Substitutions in a minibinder against a grass terpene synthase domain

The target is a terpene synthase metal-binding domain-containing protein from Poaceae.

Target sequence: MERWSEQAAENLPANLKELYINILNTTNDIEEELKRHKNKNAEMIKELLIHMAKCYHAEVKWRDEHYIPTSVEEHLQISVRSSACMQITIFVFISLGDVTTREVLEWVLTYPKIIRSVCIVGRIGNDMVSHERVQITQHVVSTVQTSTKEHGITIGEANDKLKVIIEEAWMDIVHECLHKNQPMVLLEKATDLARTMDFMYKREDAFTLPSNLKETLTSLYVNYI

Starting binder sequence: MRRLSIKILLLAIGFQAFHSGASSPESRVISKILKNGSLDPDEDELDEDERVRLRFIQRRLRR

In silico complex, binder last:
């Protein structure tokens, strides 16, 4: 419901509030386009938005209460759900048409291992590159902050531990793709989302254009093969 | 359905920037991208930091 989404945005800095409003508007545009194509799943879009807003509100409560989860696992129980990666996966699946049955969408909503692993890659990757910015803006509590408190360690050491969790999540994604419990096109799209987010958060300095940037760009062009 | 796929991709970018606590230039660029439904906003309206972020985003997504 729109009132629930507005409440989630209420105490955001002005730039994040504008971004959030544009996210909501884009989601509405997606719903309208699905309705124009008579997609039977168009009505799910609003429910998914409400679900994401409720999960984000739980993180806002942590911030407002100055609560830091006692472990990364506790953080992930909420932040996997608020990462929006499940919602984006459903939007991608709906856009694929008839291959995406109602049964598939219900399966995604259970956060099966491949979906949870995609969420982990996205959320922890984001937290590692944005930790300083989140601390300065007093945004929500990150998995980096949680890891430093959980283990009594430096940010660098926490990042090393979080990279292990990401690596385990990637191994789970591969394992789930090999089991082929769903049509391969769906598993490939979920994997592609994780790869896209991984590329978005890897910080190579684009200003210098080094030789390894050339290799990265070549990999992107060949990822279809 | 290709406009739908682009909107979904832009939405993913929006959520990731939101969760990262994006800086004001990043938030403004991404907000303009979402508002326009396109990776090609008018670059004359962007400052230098915003243009750098736009080019980085474009390179990652237009492959």

None of these binders has been made or assayed, so every structure and outcome here is a computed prediction.

The first variant is Leu4Phe + Phe18Ala + Ala22Val + Ile30Asn. In the starting binder, Leu4 lies against target Ile30, Glu33, Leu34 and Ser95, and Phe18 against target Leu12, Leu16, Tyr20 and Tyr56. The binder's Ala22 backbone hydrogen-bonds to target Asn15, and its Ile30 touches target Leu19. The variant scores far below the start, which is kept. It cannot be placed reliably on the target. Losing hydrophobic surface at binder positions 18 and 30 is a plausible cause, though no substitution is isolated.

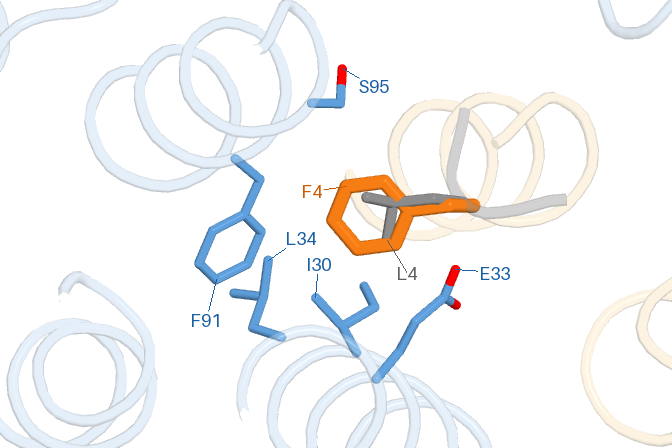
Leu4Phe, with the old side chain gray, the new one orange, and target Ile30, Glu33, Leu34, Phe91 and Ser95 blue. Here and below, any dashes link polar atoms that lie close in one sampled model; the text goes by what most predictions agree on, which may be fewer bonds.

Ile6Arg + Gly14Ala changes the binder's first helix, where Ile6 has no steady contact and Gly14 only grazes target Leu19 and Ile23. The pair is predicted to bind better and becomes the best design so far. Ala14 now rests on target Ile23, while Arg6 stays free. The added methyl may fill a small gap and steady the helix, although arginine could also help by suiting an exposed site.

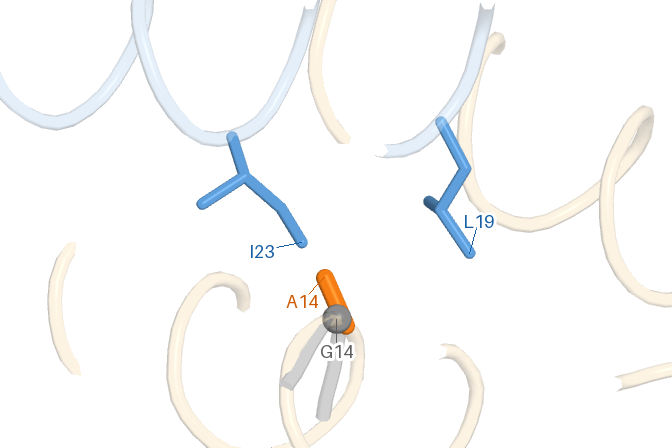
Gly14Ala beside target Leu19 and Ile23.

In Gln16Phe + Arg60Ile, the outgoing glutamine hydrogen-bonds to target Tyr201 and touches Met197, and the arginine, in the third helix, leans on target Phe199 and Met200. This scores below the best design so far. Phe16 meets target Asn126, Met200 and Tyr201, but its ring cannot replace the amide's hydrogen bond. Ile60 finds no steady partner, and binder Ser20 trades its bond with target Arg133 for one with Asn126. Either substitution could explain the drop.

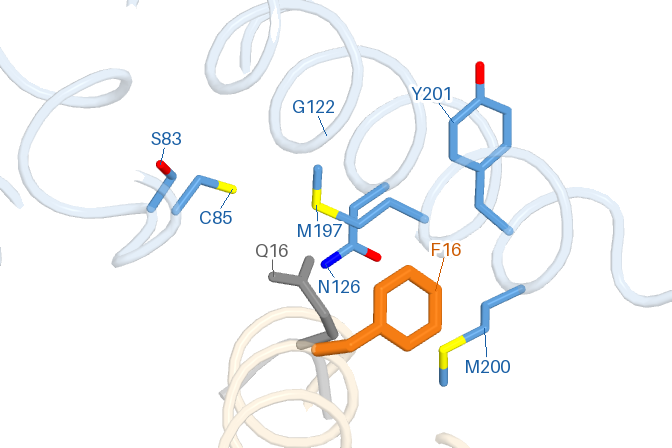
Gln16Phe among target Asn126, Met197, Met200 and Tyr201.

Arg2Ser + Phe15Leu replaces an arginine with no steady contact and a first-helix ring seated among target Ile23, Met52, Ala84 and Ile88. Predicted binding is about the same, and the pair is not adopted. Leu15 keeps those neighbors except Met52, and binder Lys7 gains a salt bridge to target Glu33. The pocket seems to tolerate a somewhat smaller hydrophobic side chain.

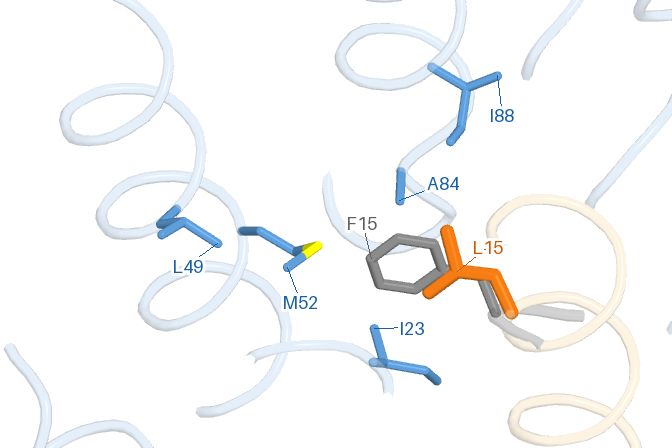
Phe15Leu with target Ile23, Leu49, Met52, Ala84 and Ile88.

Next comes Leu9Gln + Leu11Ile + Phe18Leu + Leu34Arg. Binder Leu9 is free, Leu11 touches target Ile23, Thr26, Ile88 and Phe91, Phe18 covers the patch around target Leu16, and the second helix's Leu34 meets target Asn22, Ile23 and Thr26. The set is predicted to bind worse. Ile11 loses target Ile23 and Ile88 while gaining Thr27, and Leu18 loses target Leu12, Tyr20 and Ile23 while gaining Leu19. Arg34 forms a salt bridge with target Asp29, apparently too little to offset thinner hydrophobic packing and the approach of binder Arg3 and Arg53 to target arginines.

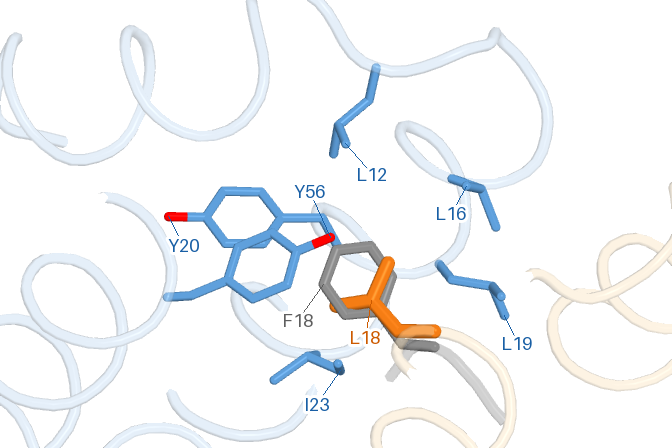
Phe18Leu with target Leu12, Leu16, Leu19, Tyr20, Ile23 and Tyr56.

Phe15Leu + Gln16Phe alters adjacent binder residues, one reaching target Met52 and the other bonded to target Asn126 and Tyr201. Together they score below the best design so far. Leu15 touches target Ile23, Ile88 and Phe91, and Phe16 lies on target Met197, Met200 and Tyr201 without the hydrogen bonds. Since Leu15 is tolerated alongside Ser2, the missing glutamine is the likelier cause.

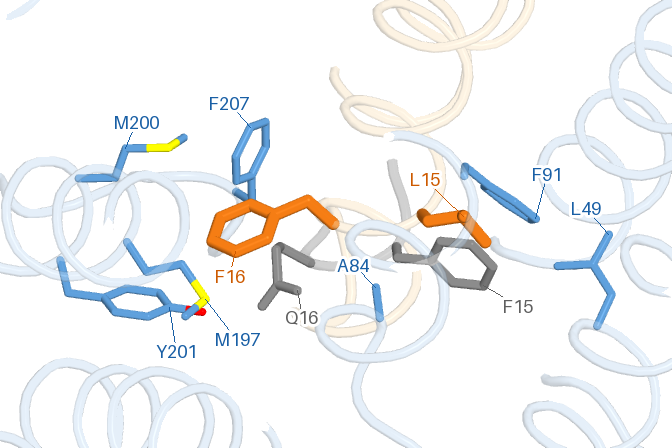
Gln16Phe and Phe15Leu near target Ala84, Phe91, Met197, Met200 and Tyr201.

Ala12Ile + Phe56Arg enlarges an alanine that sits against target Ile88 and swaps a third-helix ring that has no steady contact. Predicted binding is far worse, and no dependable bound arrangement emerges. A branched side chain may crowd the first helix where it runs close to the target, but there are no contacts to confirm this.

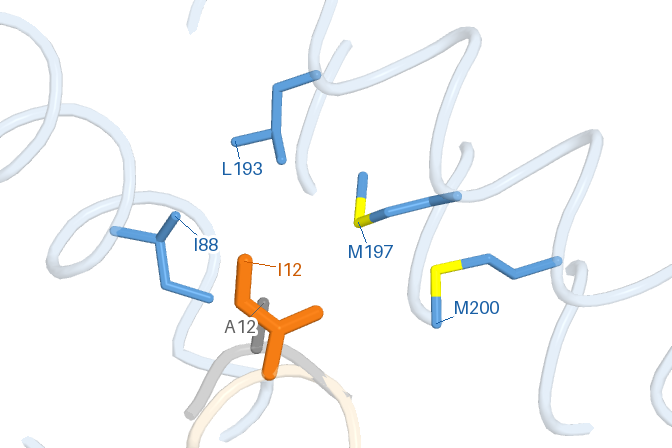
Ala12Ile with target Ile88, Leu193, Met197 and Met200.

In Leu9Gln + Ser23Pro + Ser24Pro + Phe56Arg, the leucine and phenylalanine have no steady partners, loop residue Ser23 brushes target Asn15 and Arg133, and Ser24 touches target Asn15. The variant scores above the best design so far, and all four substitutions carry forward. Pro23 rests on target Arg133, Pro24 only skims target Asn15, and binder Lys7 pairs with target Glu33. The prolines may stiffen the turn into the second helix, and polar residues may suit positions 9 and 56. Arg56 appearing in an improved design also points to Ile12 as the previous variant's problem.

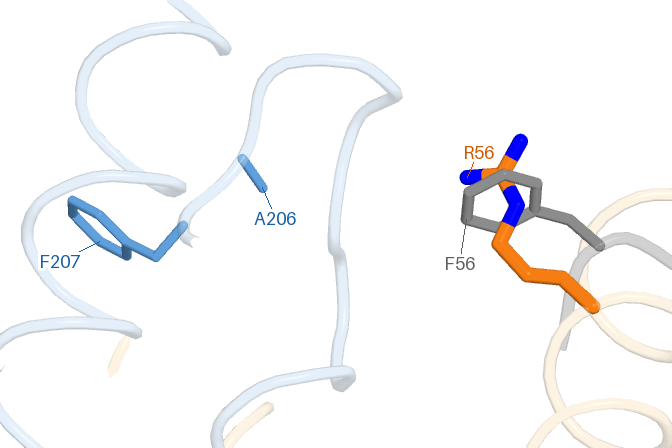
Phe56Arg with target Ala206 and Phe207.

Ile8Phe + Glu26Ile replaces an isoleucine lying on target Phe91 and Val92 and a second-helix glutamate salt-bridged to target Arg133. It is predicted to bind worse. Phe8 touches target Ile30 and Phe91 but not Val92, and Ile26 reaches target Phe207. That greasy contact probably fails to repay the lost charge pair, though the larger ring may also fit less well.

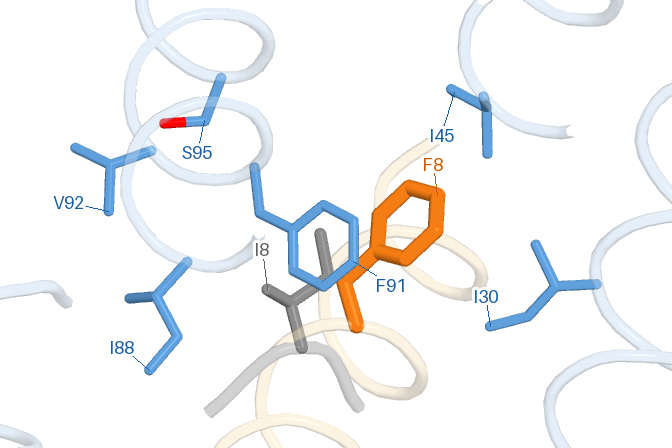
Ile8Phe among target Ile30, Phe91, Val92 and Ser95.

Phe15Pro + Glu26Ile takes away the same glutamate along with the ring between target Ile23, Met52, Ala84 and Ile88. This one scores far below the best design so far. The binder shifts, leaving Pro15 against target Ser83 and Ile26 along target Phe207 to Pro210, and binder Gln16 loses a hydrogen bond to target Asn126. Proline likely both empties the pocket and distorts the helix, since it has no backbone amide hydrogen.

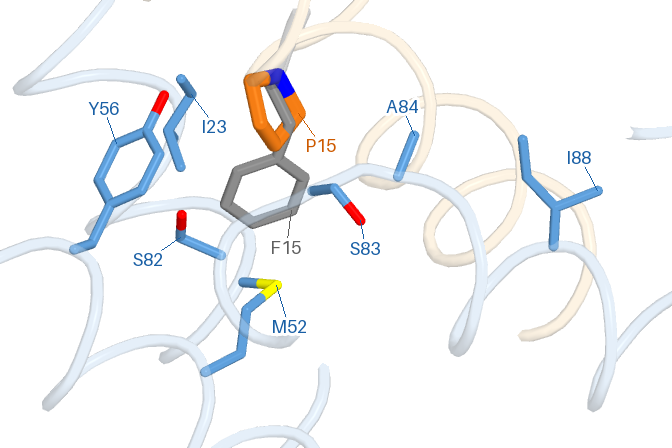
Phe15Pro with target Ile23, Met52, Ser83, Ala84 and Ile88.

Arg53Gln + Arg60Ile changes the third helix. Arg53 has no steady contact, whereas Arg60 hydrogen-bonds to the backbone of target Phe199 and Lys202 and lies on Phe199 and Met200. The pair is predicted to bind better and is carried forward. Ile60 keeps the hydrophobic contacts, while binder Arg56 now bonds to the backbone of target Met200, and binder Arg63 to target Thr196. The helix may settle more comfortably with less positive charge. Ile60 makes no steady contact in its earlier pairing with Phe16, so its value may depend on context.

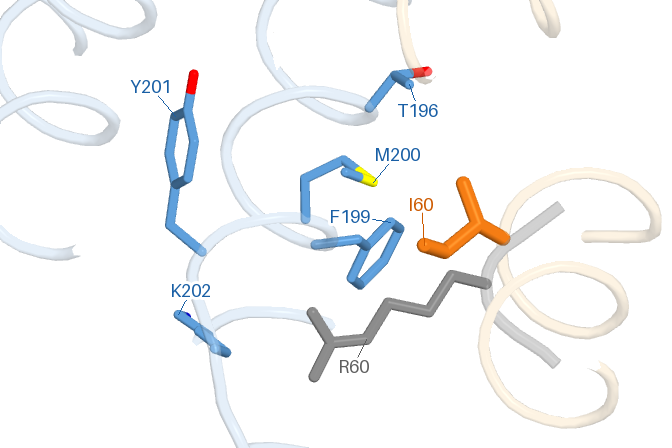
Arg60Ile beside target Thr196, Phe199, Met200 and Lys202.

Ala12Ile + Phe15Leu changes two residues that both touch target Ile88. The result scores below the best design so far. Both replacements still reach Ile88, but binder Leu11 no longer does, Leu15 misses target Met52, and binder Gln16 loses its bond to target Tyr201. Extra bulk at position 12 plausibly nudges the helix out of place.

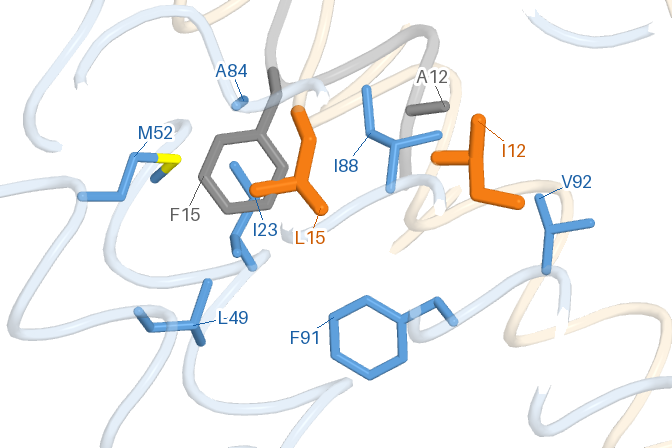
Phe15Leu and Ala12Ile with target Ile23, Met52, Ala84 and Ile88.

In Ala17Ile + Pro24Ala + Ser27Ala + Lys35Gly, only Ser27 starts with a firm contact, a hydrogen bond to target Asn15; the other three merely graze the target. Predicted binding is worse. Ile17 gains target Leu19, but Ala27 lets go of target Asn15, and binder Ser20 loses its bond to target Arg133. Those losses may combine with a floppier backbone once a proline is removed and a glycine added.

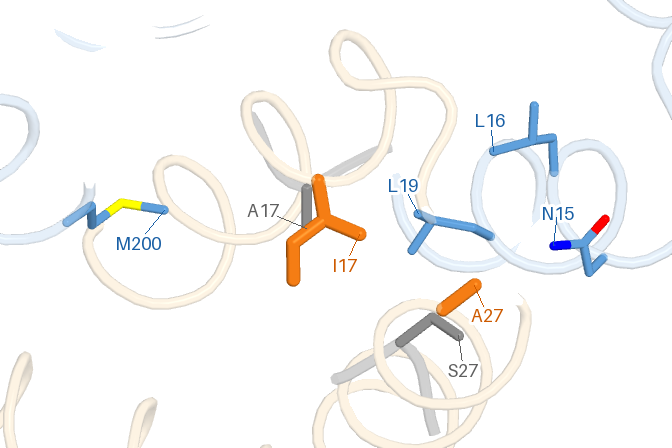
Ala17Ile and Ser27Ala with target Asn15, Leu16, Leu19 and Met200.

Ile13Val + Arg63Pro shortens a side chain touching target Thr196 and Met200 and replaces the terminal arginine, which bonds to target Thr196 and lies against Arg195 and Phe199. The variant scores about level with the best design so far and is not kept. Val13 retains target Met200, and Pro63 has no steady contact. Relief of repulsion from target Arg195 may balance the losses, or these contacts may simply matter little.

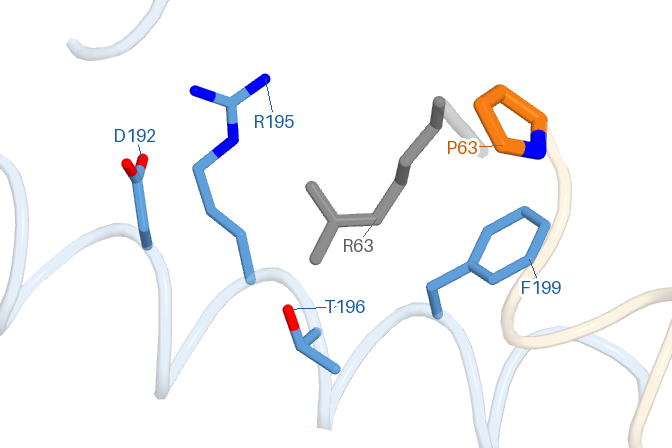
Arg63Pro near target Asp192, Arg195, Thr196 and Phe199.

Met1Leu + Ile8Asp + Ala12Met + Ile60Val involves four contacting residues: Met1 at target Ser95, Ile8 at target Ile30, Phe91 and Val92, Ala12 at target Ile88, and Ile60 at target Phe199 and Met200. It is predicted to bind far worse, and its position on the target is uncertain. Burying aspartate among hydrophobic side chains should be costly, and methionine may crowd position 12, but their effects cannot be separated.

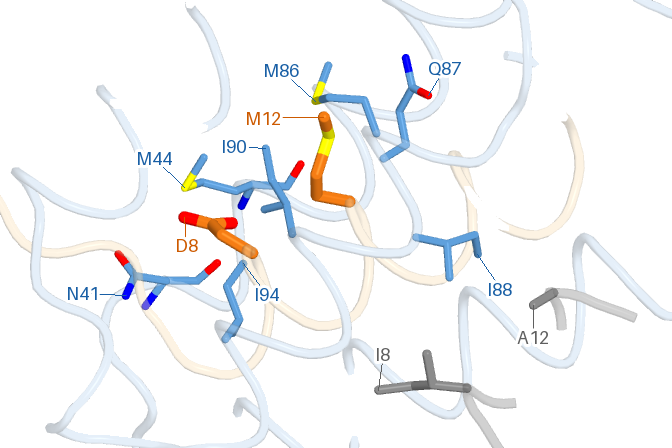
Ile8Asp and Ala12Met laid onto the earlier design's pose, with target Met86, Gln87, Ile88, Ile90 and Ile94.

Ser27Thr + Arg56Met + Arg59Pro + Arg63Glu replaces the binder's hydrogen-bond partners for target Asn15, Met200 and Thr196, along with Arg59, which just brushes target Asp205. It scores below the best design so far. Thr27 preserves the bond to target Asn15 and touches Leu19, but Met56, Pro59 and Glu63 make no steady contact. The likely cost is a loosened third helix, stripped of hydrogen bonds and perhaps bent by proline.

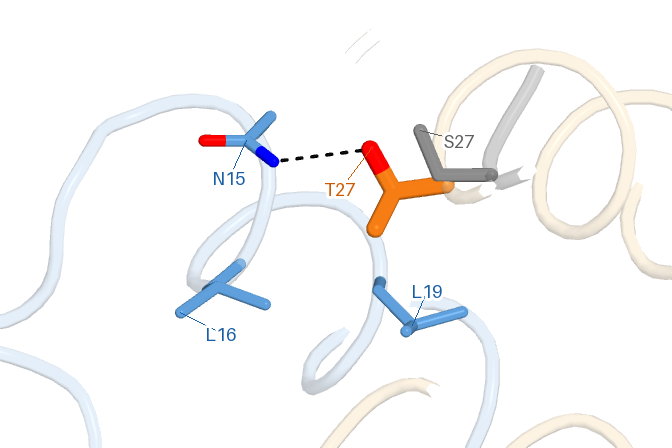
Ser27Thr beside target Asn15, Leu16 and Leu19.

Leu4Ala + Phe18Leu + Ala22Glu + Pro24Ala trims the leucine on target Ile30 and Leu34 and the ring on target Leu12, Leu16, Leu19, Tyr20 and Ile23, and alters two residues beside target Asn15. Predicted binding is far worse, with no trustworthy model of the complex. Shrinking hydrophobic anchors at both ends of the first helix is a reasonable explanation, though the altered turn may contribute.

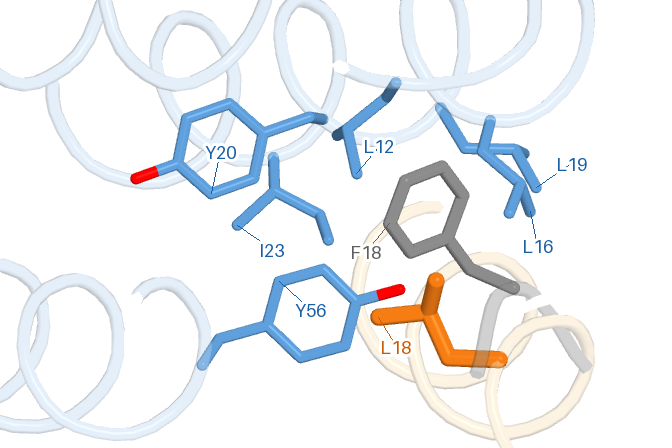
Phe18Leu among target Leu12, Leu16, Leu19, Tyr20 and Ile23.

Ala12Ile + Gln16Phe + Phe18Leu + Ser27Ala changes residues that meet target Ile88, Tyr201, Leu16 and Asn15, respectively. The combination scores far below the best design so far. All four still touch the target, but Phe16 and Ala27 lack the former hydrogen bonds, Leu18 loses target Leu12 and Leu19, and binder Glu26 parts from target Arg133. Several separate costs probably add up.

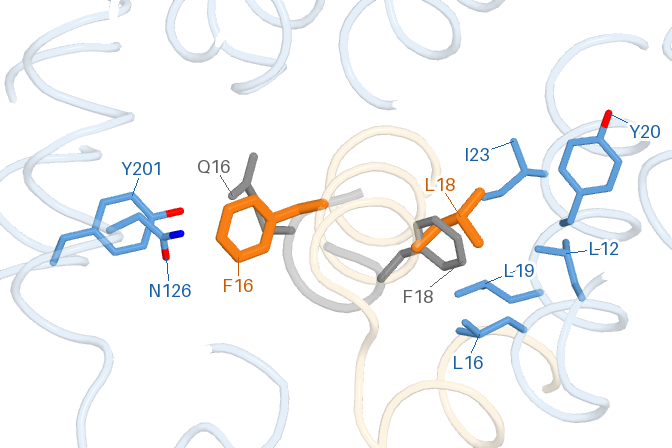
Gln16Phe and Phe18Leu with target Leu16, Tyr20, Ile23, Asn126 and Tyr201.

The best design overall carries Ile6Arg + Leu9Gln + Gly14Ala + Ser23Pro + Ser24Pro + Arg53Gln + Phe56Arg + Arg60Ile. It is predicted to bind far better than the start, and its interface is modelled with confidence.

Final binder sequence: MRRLSRKIQLLAIAFQAFHSGAPPPESRVISKILKNGSLDPDEDELDEDERVQLRRIQRILRR

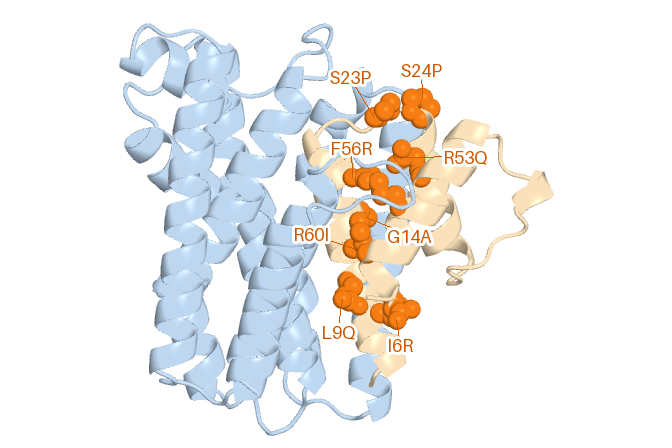
The final complex, with the target pale blue, the binder pale orange and side chains that differ from the start as orange spheres.

The predictions favor a first helix with a continuous hydrophobic face: binder Leu4 and Ile8 around target Ile30, Leu11 and Phe15 between target Ile23 and Ile88, and Phe18 on the patch around target Leu16 and Tyr20. Alanine suits binder positions 12 and 14. Leucine can be tolerated at 15, whereas every variant with a smaller residue at 18 scores lower, always in the company of other substitutions.

They also favor polar partners around that face: binder Gln16 for target Asn126 and Tyr201, Ser20 and Glu26 for target Arg133, and Ser27 for target Asn15. Prolines at binder positions 23 and 24, polar residues at the free positions 6, 9 and 53, and Arg56 with Ile60 beside target Met200 all belong to improved designs, though none is tested alone. The changes to avoid, on these predictions, are bulk at binder position 12, charge at 8, proline at 15, and hydrophobic replacements for Gln16 or Glu26.